Student: What is the target, and where is the binder meant to sit?

Tutor: It is a SprT-like domain-containing protein from Actinomycetaceae, possibly just one domain. The site is mostly loops, with some strand and helix, and is rich in arginine. Every structure and outcome here is a model's prediction, plausible but not checked by experiment.

Student: The target sequence is: MEMAKAASMARELMDGHGLHGWRLDFDRARRRAGVTRYAERTISLSSLIVPLCTVDQVRDTVLHEIAHALVGPEHGHDPVWKKMAVKLGALPRASARGLPMPPAPWIGRCPEGHTVERFRRPRSPVSCARCSPRFDKRFQLRWVRR

The starting minibinder, our first baseline, is: GVPLEELEKALRKVYREAKKKGLDFESMLIKMEEAAEKLLKKYGSELLSQIDGIDDDATADDIAMHYIERYEEEEKR

Here is the predicted structure of the unmutated complex.
Amino acid sequence: MEMAKAASMARELMDGHGLHGWRLDFDRARRRAGVTRYAERTISLSSLIVPLCTVDQVRDTVLHEIAHALVGPEHGHDPVWKKMAVKLGALPRASARGLPMPPAPWIGRCPEGHTVERFRRPRSPVSCARCSPRFDKRFQLRWVRR
Amino acid sequence: GVPLEELEKALRKVYREAKKKGLDFESMLIKMEEAAEKLLKKYGSELLSQIDGIDDDATADDIAMHYIERYEEEEKR
């Protein structure tokens, strides 16, 4: 979804649910699409994930965060949060379910051309699970910083 | 160094508490991000220079994922 359209839609949804005093901003998260920042009264959306999402995925993300803002910080994804999410028309489950995600900083490559991604370079040797179900140094991954 | 020791102590505590409470992955990630952000605000780029294999422009989210992967690797042993 285009960033300008996502910002406009998110602002409208926040205002429509009583969050006029809340700020909307963007961050560069790679593994969560949004967050509710209670102390700052801010909903943040990922500028790296939103462009990869459909309109429905962004709407669901925004309503998910609005549900957090409305129920308060003590609930996480518990039954109180889930009930609010349903009321707002969001999916009553933790996010990151099937959303498109940008690549991680470390790329492991096997000799057969398969790749895996990590945020931390593994300490121990790792082999390609696709090539062998057990460690096999013939298929050992070589790690490169993206 | 003192910044790195403080970060690792804070993040391990958050990780252990999240696992004890049975928090889902996103909830744990956000708590880890919050803890990492406090330390980034306190120490800035000196903290980043002490984390092995992390970029000098890494965000709190990148740090959180780096340590989650470390702790998960430790649990497999």
């Amino acid at each position: 979804m285009e960033m300008a359209k996502a910002a406009s839609m998110a602002r409208e949804l926040m205002d429509g649910h009583g969050l006029h005093g809340w700020r909307l901003d963007f961050d560069r998260a790679r593994r969560r699409a949004g967050v509710t920042r209670y102390a700052e009264r801010t909903i943040s959306l990922s500028s790296l994930i939103v462009p990869l999402c459909t309109v429905d995925q962004v709407r669901d993300t925004v309503l998910h965060e609005i549900a957090h803002a409305l129920v308060g910080p003590e609930h996480g994804h518990d039954p109180v949060w889930k009930k609010m999410a349903v009321k707002l028309g969001a999916l009553p489950r933790a996010s990151a379910r099937g959303l498109p995600m940008p690549p991680a900083p470390w790329i492991g490559r096997c000799p057969e051309g398969h790749t895996v991604e990590r945020f931390r370079r593994p300490r121990s040797p790792v082999s390609c699970a696709r090539c062998s179900p057990r460690f096999d140094k013939r298929f050992q991954l070589r790690w490169v910083r993206r | 160094g003192v910044p790195l020791e403080e970060l690792e102590k804070a993040l391990r505590k958050v990780y252990r508490e999240a696992k004890k409470k049975g928090l889902d992955f996103e909830s744990m990630l956000i708590k880890m991000e919050e803890a990492a952000e406090k330390l980034l605000k306190k120490y800035g780029s000196e903290l980043l220079s002490q984390i092995d294999g992390i970029d000098d422009d890494a965000t709190a989210d990148d740090i959180a994922m780096h340590y989650i992967e470390r702790y998960e690797e430790e649990e497999k042993r």

What happens in the trial of E37D with E69L?

Tutor: Predicted affinity falls sharply, and the model cannot place the binder reliably. In the baseline, binder E37 only grazes target R37, while E69, on helix 4, rests against target R118 and F119 and hydrogen-bonds to the backbone of F119 and R120. Leucine's side chain cannot make those bonds, a likely cost, though the substitutions are not separated.

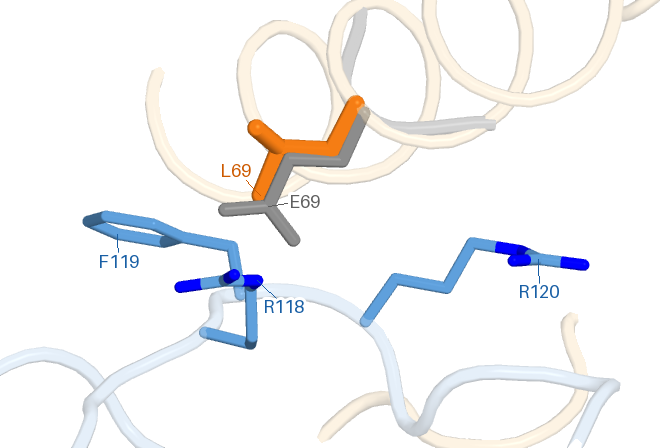
E69L, overlaid on the earlier pose, near target R118, F119 and R120, with the old side chain gray, the new orange and target residues blue. Only one of the repeated predictions is pictured each time, with dashes for its possible hydrogen bonds; the text counts only contacts that most of the models share.

Student: What about R70A?

Tutor: It outperforms the baseline in silico and replaces it. On helix 4, R70 lies against target R120 and near target R123. Alanine keeps the R120 contact and presumably relieves repulsion between positive charges. Binder G53 also gains a backbone hydrogen bond to target R145.

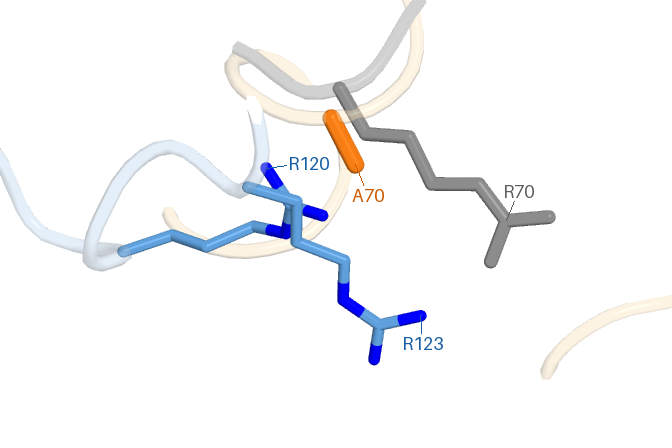
R70A beside target R120 and R123.

Student: How do T59Q and D62F fare?

Tutor: Computed binding goes down. Binder loop residue 59 loses its faint touch on target R28. On helix 4, position 62 trades a salt bridge with target R30 for contact with target P105 and F119. Either substitution could be responsible.

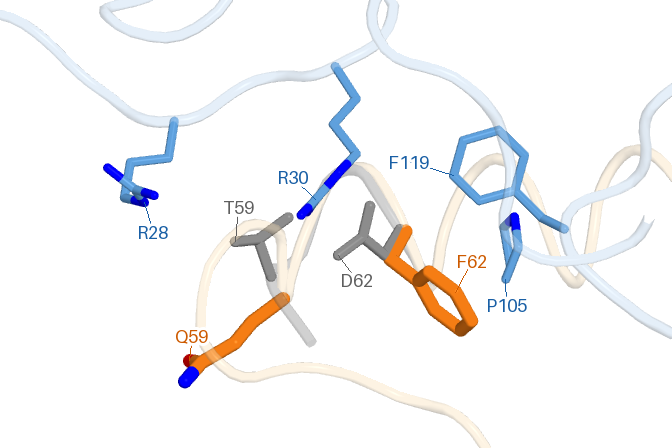
D62F and T59Q with target R28, R30, P105 and F119.

Student: And S27D with H66F?

Tutor: Predicted affinity rises, making this the baseline. On helix 2, position 27 only brushes target H77 before and after, with aspartate also skimming G76. On helix 4, F66 lies against target R120 as histidine did, and an aromatic face can suit arginine's flat end. Binder D52 and E73 gain contacts with target R123, while G53 loses its bond to target R145. Neither substitution can claim the gain alone.

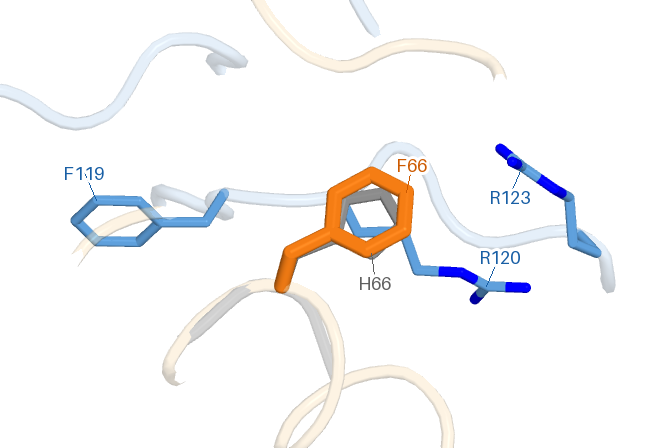
H66F with target F119, R120 and R123.

Student: What do L29Q and E73S do?

Tutor: The binder is far less likely to bind, by the model, and its position becomes uncertain. L29, on helix 2, nestles against target R31 and R32. E73, on helix 4, forms a salt bridge with target R120, touches P122 and R123, and hydrogen-bonds to the backbone of R123 and S124. Glutamine is more polar than leucine, and serine lacks glutamate's reach and charge, so both may hurt.

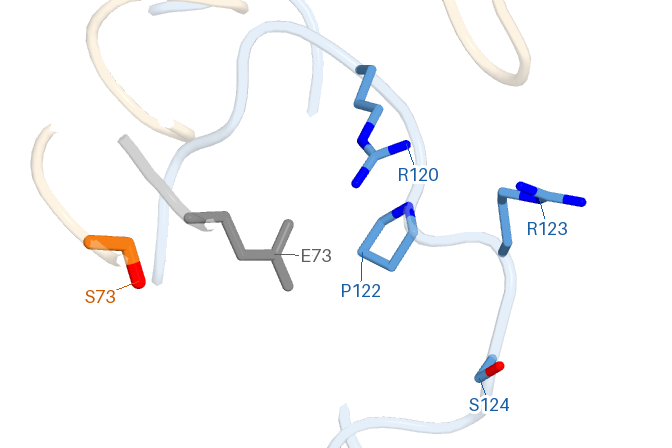
E73S with target R120, P122, R123 and S124.

Student: What does T59S do?

Tutor: Computed binding is essentially unchanged, so the baseline stays. Both side chains only graze target R28, suggesting that threonine's methyl group matters little.

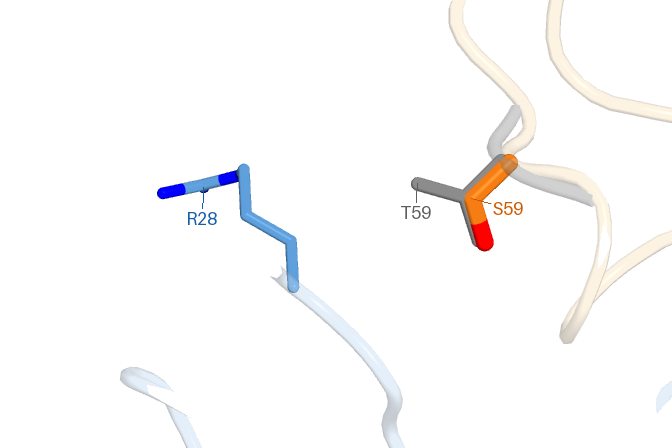
T59S near target R28.

Student: How about M65L and E73W?

Tutor: The pair underperforms in silico. On helix 4, L65 keeps methionine's contacts with target R31 and F119, but W73 has no stable contact with the target. Losing glutamate's salt bridge and hydrogen bonds seems the likelier cause, although neighboring contacts shift too.

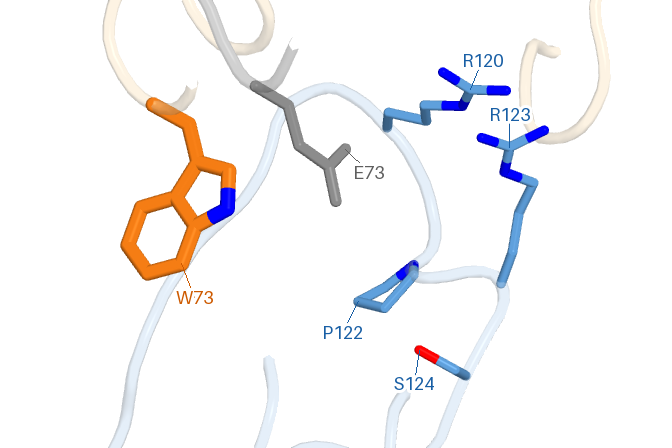
E73W with target R120, P122, R123 and S124.

Student: And F66L with E69I?

Tutor: Predicted affinity falls steeply, with no dependable bound arrangement. The ring beside target R120 is gone, as is the carboxylate that bonds to the target backbone at F119 and R120. This trial cannot divide the blame.

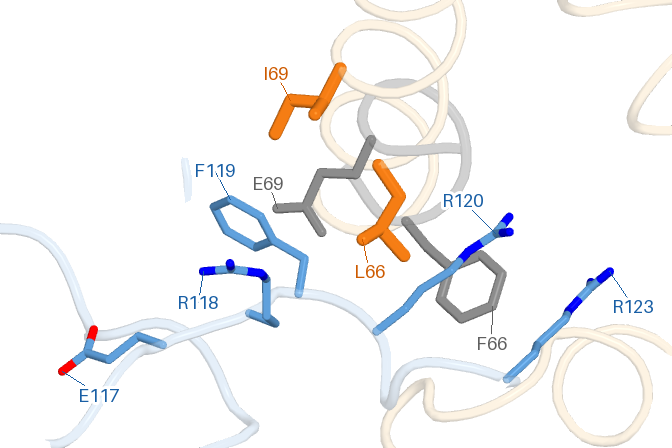
E69I and F66L with target E117, R118, F119, R120 and R123.

Student: What comes of G53N and E69A?

Tutor: Computed binding goes far down, and the model settles on no clear placement. Binder G53, in a loop, only skims target W106 and R145, though glycine may allow a useful backbone shape. Alanine, like leucine and isoleucine, cannot supply E69's hydrogen bonds. That suggests E69 matters, but it is never changed alone.

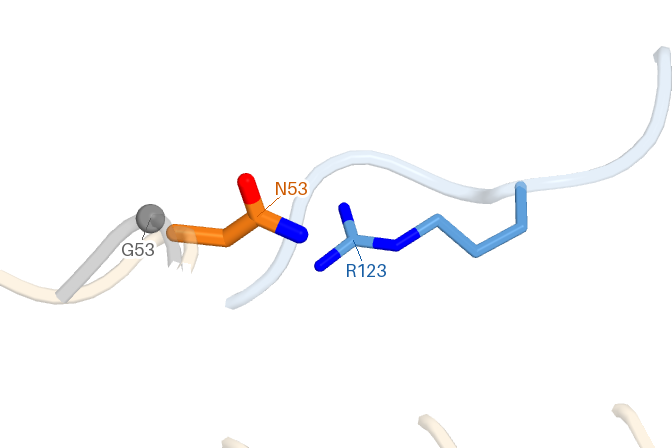
G53N, overlaid on the earlier pose, near target R123.

Student: What about E26Y and D52Y?

Tutor: They underperform badly in silico. On helix 2, Y26 removes a negative charge near target E65 and swaps contact with target H77 for R32, A94, S95 and A96. In the binder loop, Y52 touches target R123 but loses aspartate's salt bridge and backbone hydrogen bond. Binder E73 also loses its hold on target P122 and R123. These losses may outweigh the new contacts.

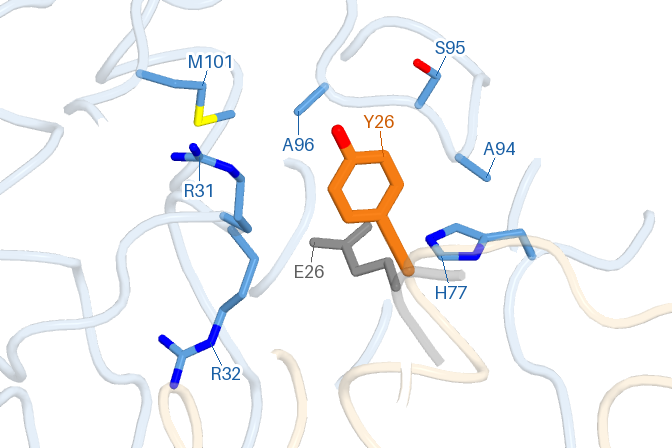
E26Y with target R31, R32, H77, A94, S95, A96 and M101.

Student: And F66L alone?

Tutor: Predicted affinity falls a long way. Leucine still touches target R120 and adds F119, but binder E69 loses contact with target F119, D52 its backbone bond to target R123, and E37 a salt bridge with target R37. Binder G53 gains backbone bonds, so the interface rearranges. I infer that the flat ring fits better than a branched chain. This substitution could also account for much of the drop seen alongside E69I.

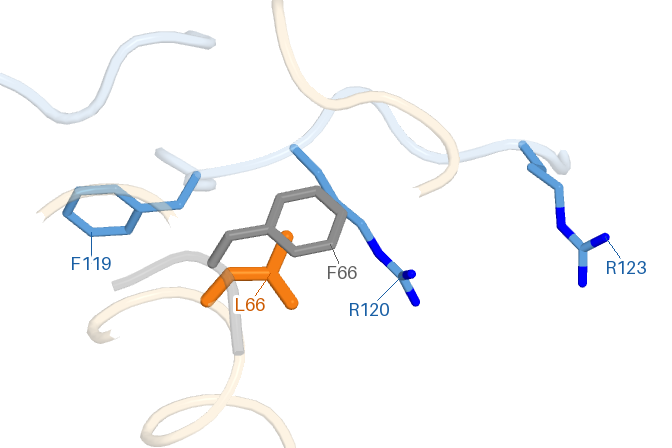
F66L with target F119, R120 and R123.

Student: What does I30P do?

Tutor: The design is less likely to bind, by the model. Proline keeps the contact with target V35, but binder D24 loses its hydrogen bond to target H77. Proline lacks a backbone NH and may distort helix 2.

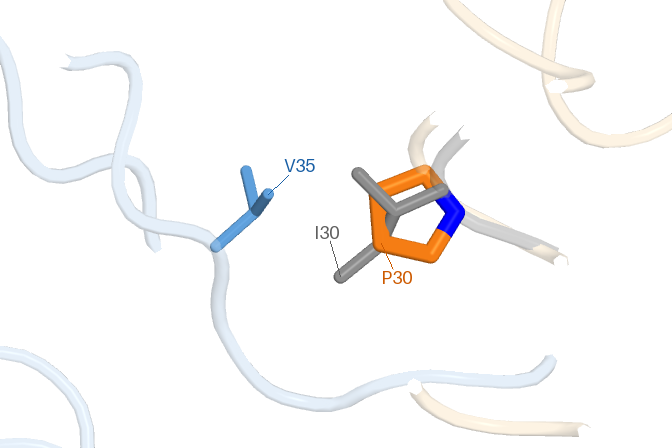
I30P beside target V35.

Student: How does D52V fare?

Tutor: Computed binding goes down. Valine gives up the salt bridge and backbone hydrogen bond with target R123 and finds no lasting replacement. As a lone substitution, it supports keeping an acid here.

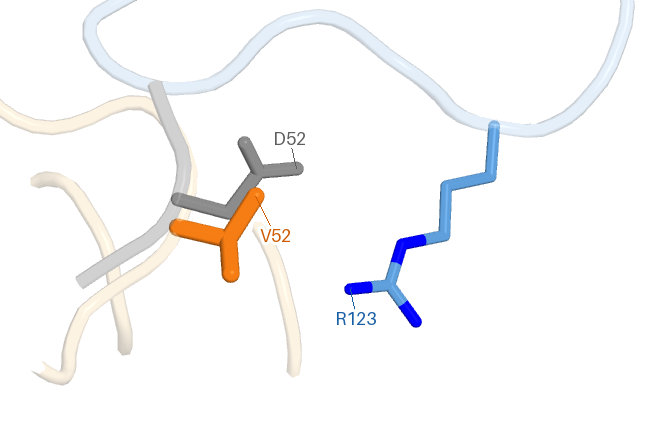
D52V near target R123.

Student: And D55Y with E73G?

Tutor: Predicted affinity drops heavily. In the binder loop, Y55 leans on target P105 and R145 but forfeits the salt bridge to R145. G73 loses glutamate's contacts and may loosen helix 4. Binder D52 gains a salt bridge to target R120, apparently without making up for the two missing acids.

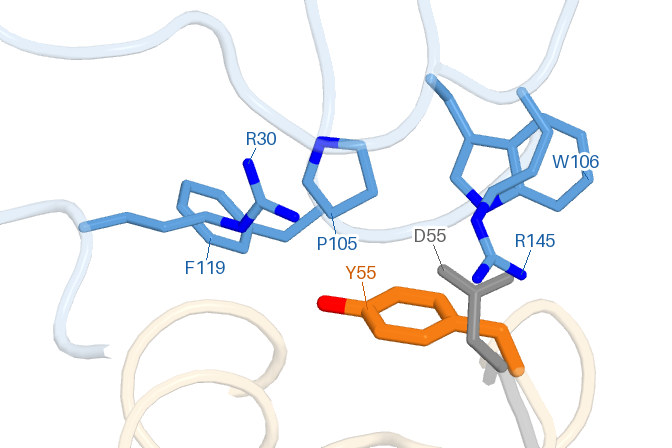
D55Y with target R30, P105, W106, F119 and R145.

Student: What about T59S with D62M?

Tutor: This outperforms the baseline in silico and is carried forward. S59 now hydrogen-bonds to target R30, while M62 exchanges the salt bridge with R30 for snug contact with R30 and F119. Since T59S alone is neutral, the gain probably comes from methionine or the combination. Its flexible chain may fit where phenylalanine's rigid ring does not, though that trial also carries T59Q.

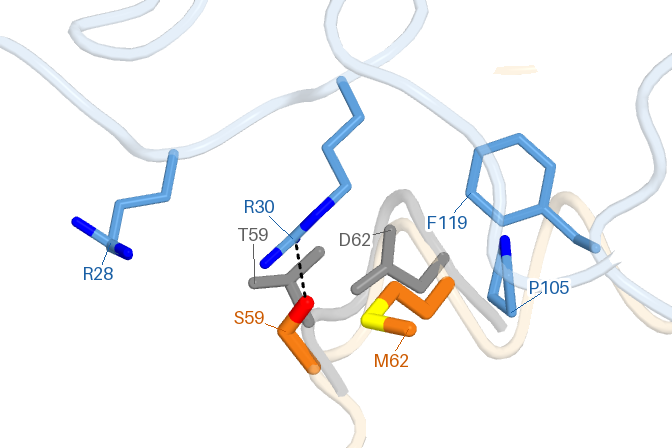
D62M and T59S with target R28, R30, P105 and F119.

Student: And I30F with E33Y?

Tutor: The variant is much less likely to bind, by the model. On helix 2, F30 keeps target V35 but loses R32. Y33 touches target R32 and hydrogen-bonds to R37, yet surrenders the salt bridge to R32. Binder L29 also loses target R32, and D24 its bond to target H77. The two rings may crowd this patch.

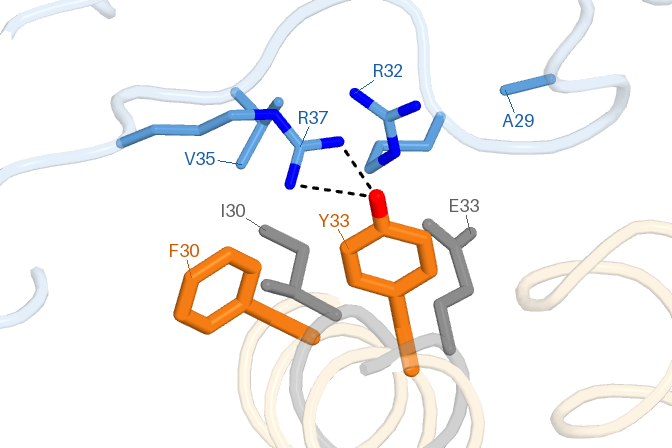
E33Y and I30F with target A29, R32, V35 and R37.

Student: Which design is best overall?

Tutor: The one carrying S27D, T59S, D62M, H66F and R70A. It far outperforms the start in silico, and its interface is modelled with confidence.

Its sequence is: GVPLEELEKALRKVYREAKKKGLDFEDMLIKMEEAAEKLLKKYGSELLSQIDGIDDDASADMIAMFYIEAYEEEEKR

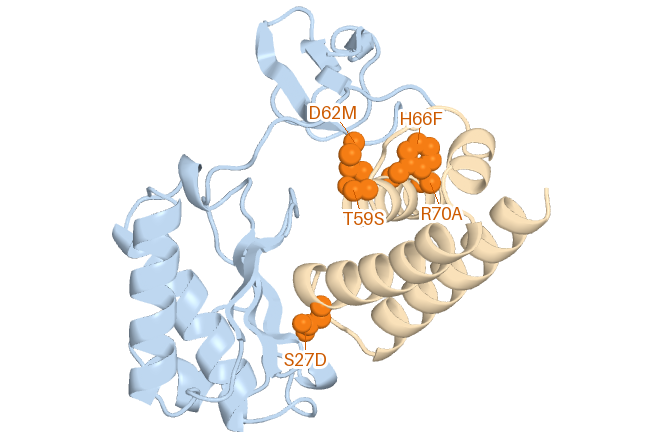
The final complex, with the target pale blue, the binder pale orange and side chains differing from the start as orange spheres.

Student: So what does this target want from a binder?

Tutor: The predictions favor acids placed against its arginines: binder D52 at target R123 and, on evidence from paired substitutions, E33 at R32, D55 at R145 and E73 at R120. They also favor E69 and E73 reaching the target backbone from F119 to S124. In the final model, binder D24 and D27 hydrogen-bond to target H77, while S59 and D61 engage target R30.

Among those polar contacts, the model favors well-fitted nonpolar side chains: F66 and a small A70 against target R120, M62 and M65 by target F119, and L29 and I30 along target R31, R32 and V35. It argues against a positive charge at binder position 70, leucine at 66, proline at 30, and trading the anchoring acids for uncharged residues, even large ones that touch more of the target.